The starting design is a 72-residue helical minibinder that rests its first and fourth helices against its target, the protein component of ribonuclease P from Neorickettsia. The structures and binding effects described here are model predictions, and experiments might show something different.

Target sequence: MRLRGVKILSGRTFRYYQCNSFGCRSGSILLLISRGTTVEPVVGFIVTKKVGSAVKRNKVRRKLRGLLPFLVSMKKLLNRAYIFIPSPASVFSDFSAMREDVLSCLERAGRSH

Starting binder sequence: MTLAELIDEFIEDPTKFSFEGIQKLFEEGKITEEDYNRLKEAFEKVKATGSAEHKFAFMALLHDARDKYDDQ

On binder helix 1, I7 and D8 meet target R62, while I11 lies against target L3, R65 and G66. Helix 4 runs from A52, against target F70 and M74, through F56, M59 and H63, which gather around target F95, to D67, which forms salt bridges with target K59 and K63.

The first trial, I11M, is predicted to weaken binding. Methionine still reaches target R65 and G66 but gives up L3, and binder I7 and M59 lose packing too. The branched isoleucine may hold this corner more firmly than a flexible chain can.

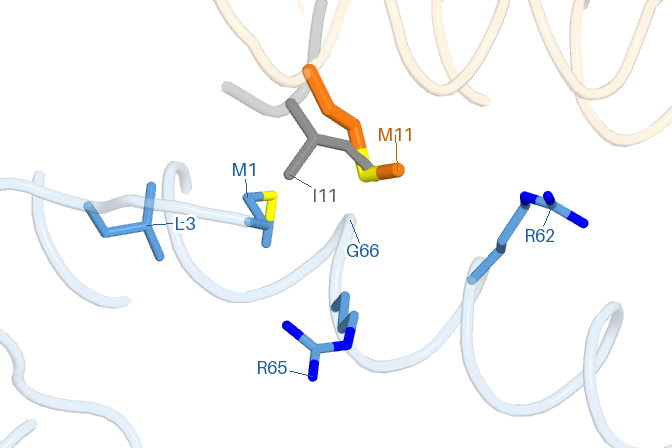
I11M beside target L3, R62, R65 and G66, with the old side chain in gray, the new one in orange and target residues in blue. These views use one predicted model apiece and draw its polar contacts as dashes; the text follows the consensus of the predictions, so the two can differ.

Combining P14L with D67N is strongly disfavored by the calculation. Binder P14, in a loop, had rested on target R4, and D67 had paired with target K59 and K63. The variant has no reliable placement, and either a looser loop or the lost charge could be responsible.

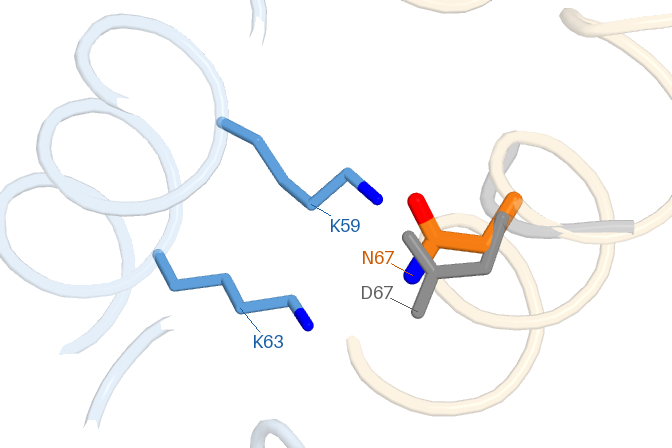
D67N with target K59 and K63, the variant laid onto the earlier design's pose.

A60I is expected to hurt badly. The alanine on helix 4 only grazes target F95 and S96, and with isoleucine the binding mode becomes uncertain. There may be little room here for a larger side chain.

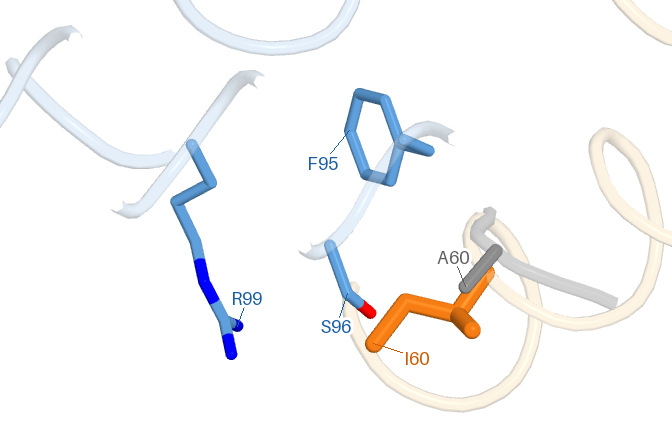
A60I near target F95, S96 and R99.

With E53L, the binder is predicted to bind much more weakly. Leucine cannot keep the helix 4 glutamate's salt bridge to target R99, which may contribute, although the modelled complex is too uncertain to establish a cause.

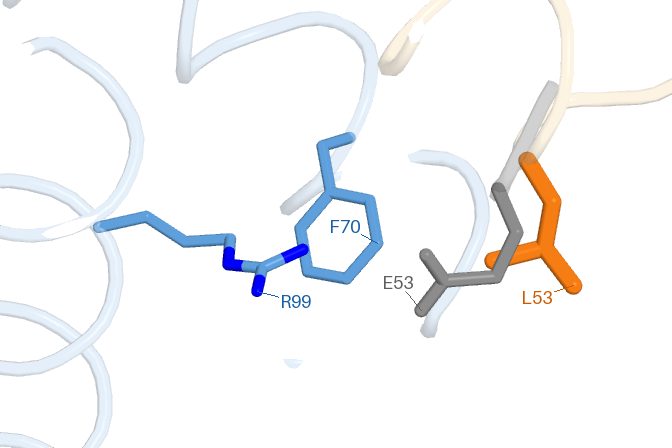
E53L with target F70 and R99.

Pairing I11M with D67Q is expected to reduce affinity sharply, and it yields no dependable pose. Since I11M alone did less harm, removing the charge that faces target K59 and K63 probably adds to the damage.

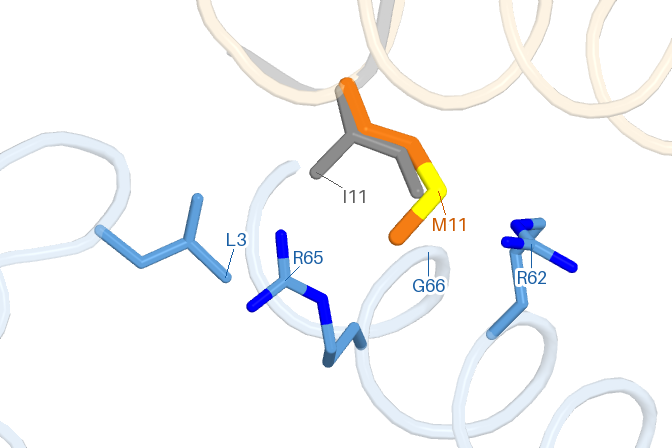
I11M among target L3, R62, R65 and G66, the variant laid onto the earlier design's pose.

A52L is predicted to strengthen binding and is carried forward. Where alanine touched target F70 and M74, leucine lies against F70 and S73, and binder K55 and M59 now reach F70 as well. Fuller nonpolar cover of this aromatic ring is the likely benefit. The salt bridge from binder E53 to target R99 disappears, so that pairing is evidently dispensable here.

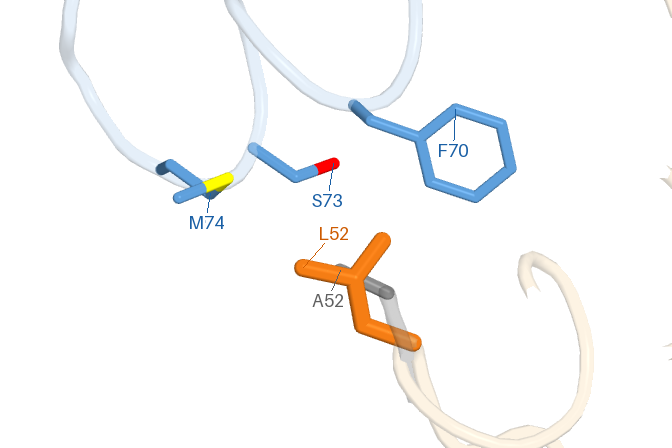
A52L beside target F70, S73 and M74.

The next trial, K55W, is predicted to weaken binding greatly. Tryptophan contacts target F70, as the lysine on helix 4 did, and the E53 salt bridge returns. These contacts do not account for the loss.

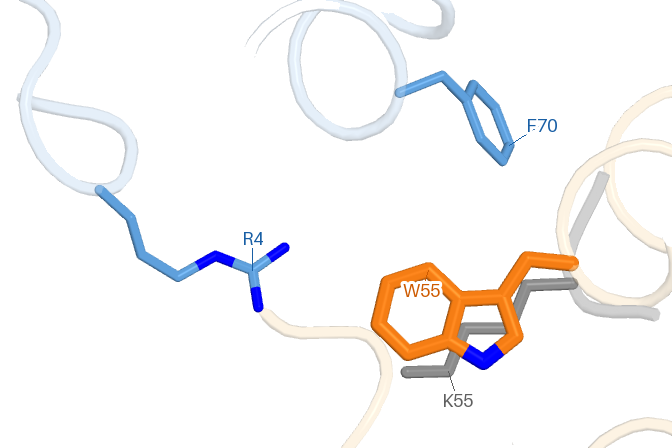
K55W with target R4 and F70.

The calculation strongly disfavors M59L. Binder M59 had bridged target F70 and F95, whereas the leucine variant cannot be placed with confidence. Both side chains are hydrophobic, so the difference may lie in how their shapes fit this version of the interface.

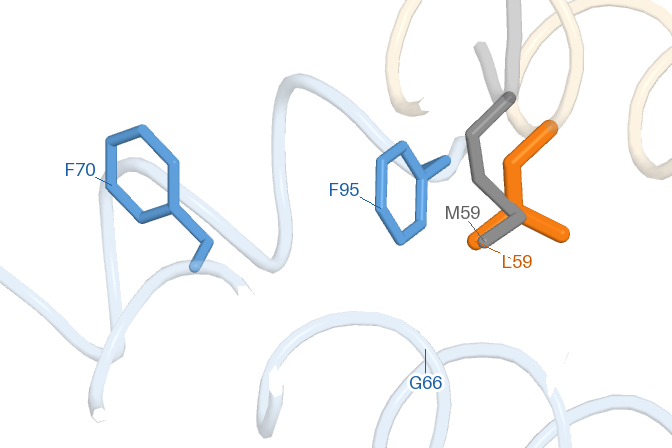
M59L among target G66, F70 and F95.

E12S together with K55D is expected to reduce affinity. Binder position 12 stays at the fringe of target L3 and R4, and aspartate at 55 still touches target F70. A short, charged group may cover that ring less well than lysine's long hydrocarbon stem, but the two mutations are not separated.

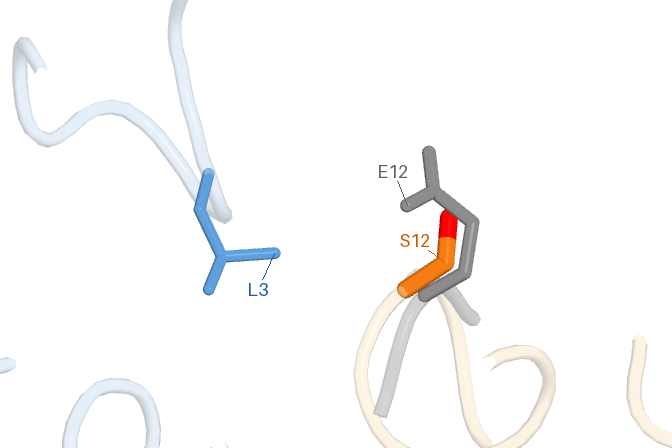
E12S near target L3.

M59L combined with R66D is predicted to bind more tightly, and this variant becomes the best design so far. Binder L59 contacts target G66 as well as F70 and F95. Binder R66 had placed a positive charge near target R62, whereas D66 makes a hydrogen bond involving the backbone with target K59. Binder D70 also takes over from D71 in a salt bridge to that lysine. Because M59L alone fared poorly, the charge reversal appears to make the difference, probably by replacing repulsion with attraction.

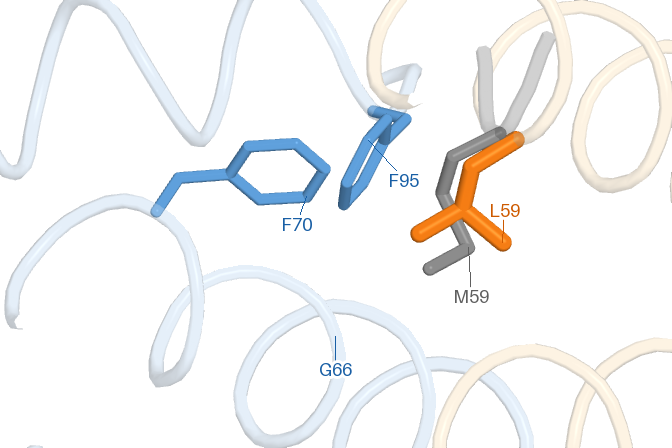
M59L with target G66, F70 and F95.

A60H is expected to hurt considerably. Histidine presses against target F95, which alanine only brushed, yet the added contact brings no reward. As with isoleucine, crowding is a plausible reason.

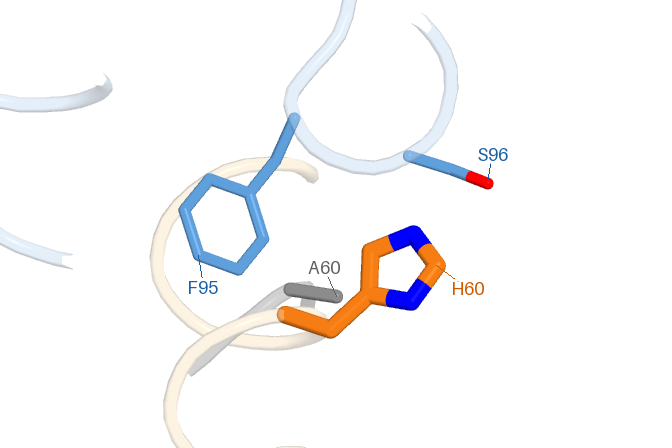
A60H next to target F95 and S96.

The pair K55L and D67S is predicted to weaken binding. Leucine keeps the contact with target F70, but serine has no lasting partner where aspartate engaged target K59 and K63. The lost salt bridges are a likely cause, though K55L may contribute.

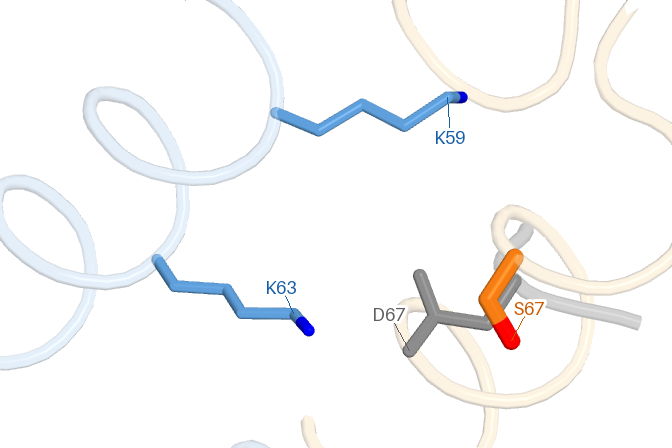
D67S with target K59 and K63.

I11L is predicted to bind far more weakly. Isoleucine had rested on target L3 and G66, with a backbone hydrogen bond to R4, while leucine only skims the surface. Binder K55 and L59 also lose their hold on target F70, suggesting that a small change of shape on helix 1 can unsettle helix 4.

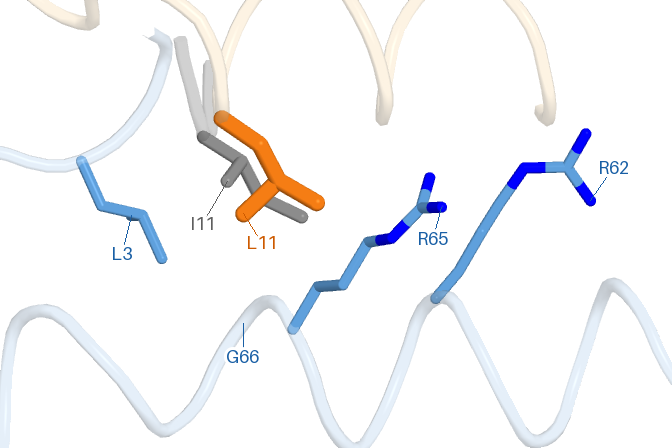
I11L among target L3, R62, R65 and G66.

E12V with A60L is strongly disfavored by the calculation. Position 12 remains peripheral, while binder L60 packs against target F95 and S96, and D66 loses its hydrogen bond to target K59. This fits crowding at position 60, although the valine's share is unknown.

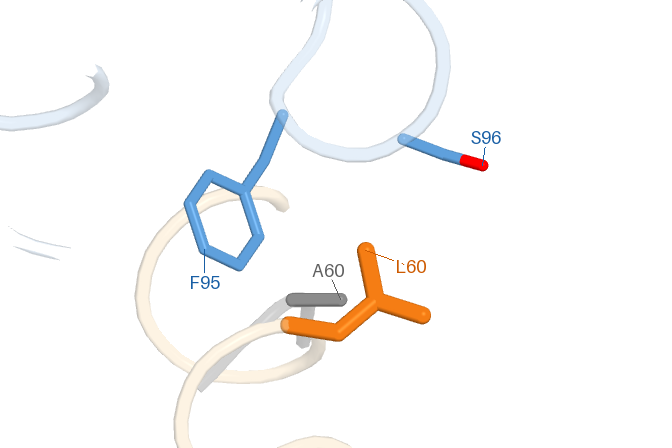
A60L beside target F95 and S96.

E12F leaves predicted binding about the same and is not kept. Like glutamate, phenylalanine makes only glancing contact with target L3 and R4, so this helix 1 position seems to offer the ring little to pack against.

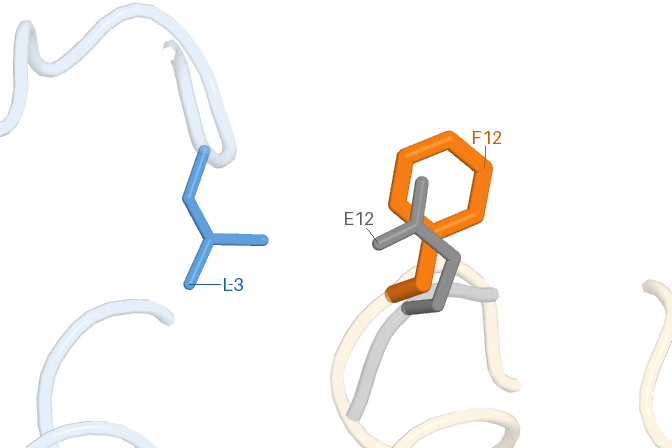
E12F near target L3.

L52I together with A60I is expected to reduce affinity. Binder I52 keeps target F70 and S73 but trades M74 for P69, and I60 presses on target F95. Binder K55 and L59 slip off F70, which suggests a shift of helix 4 that either mutation could cause.

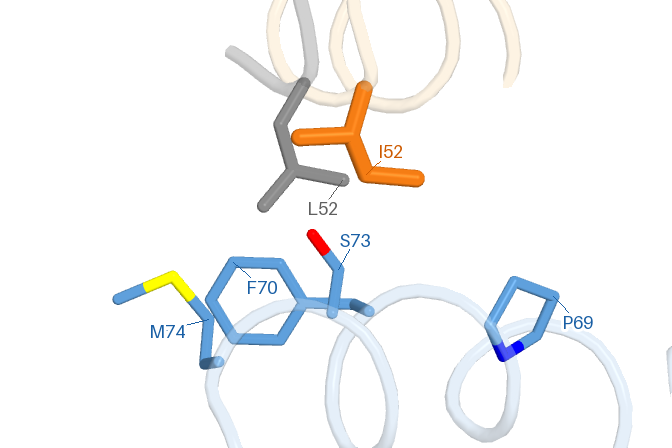
L52I with target P69, F70, S73 and M74.

D71S is predicted to strengthen binding and is kept. Neither aspartate nor serine holds a steady target contact from this spot in the binder's tail, so direct contacts do not explain the gain.

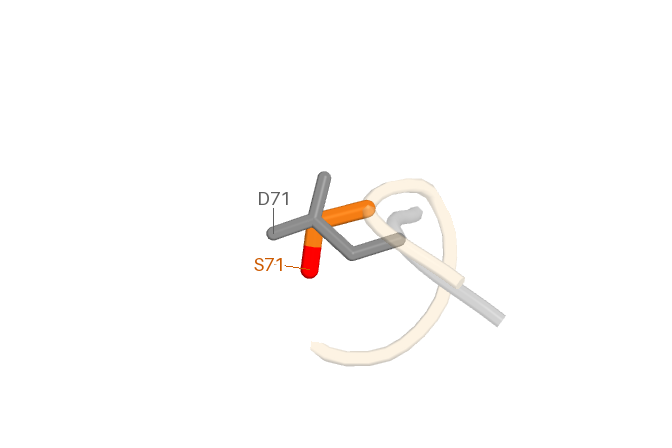
D71S, with no target residue close enough to be drawn.

The best design overall carries A52L, M59L, R66D and D71S. It is predicted to bind far more tightly than the starting design, with a confidently modelled interface.

Final binder sequence: MTLAELIDEFIEDPTKFSFEGIQKLFEEGKITEEDYNRLKEAFEKVKATGSLEHKFAFLALLHDADDKYDSQ

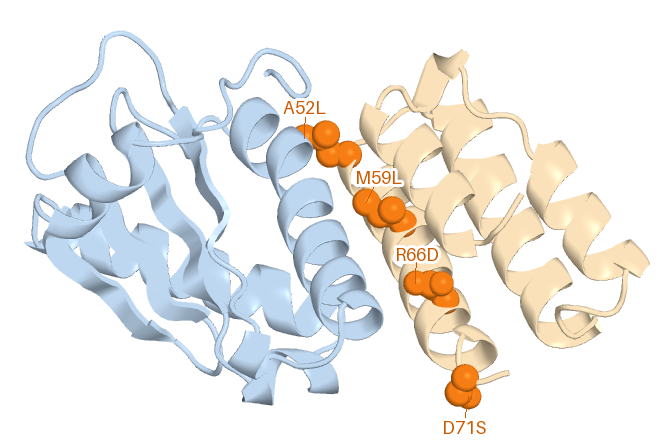
The whole final complex, with the target in pale blue, the binder in pale orange and the side chains that differ from the start as orange spheres.

The predictions favor a binder that covers the target's F70 and F95 with well-fitted hydrophobic side chains and meets its basic patch with acids. On binder helix 4, L52, the stem of K55, F56 and L59 surround F70, while F56, L59 and H63 contact F95. Aspartates at binder positions 66, 67 and 70 pair with target K59, and D67 also reaches K63; leucine at 59 is favored only alongside D66. On helix 1, I7 and D8 engage target R62, and position 11 prefers isoleucine to methionine or leucine against target L3, R65 and G66. Away from these contacts, serine is preferred to aspartate at 71.

The calculations argue against enlarging binder A60, placing tryptophan at 55 or leucine at 53, and keeping a positive charge at 66. Every variant that neutralizes D67 also fares worse, although each carries a second mutation.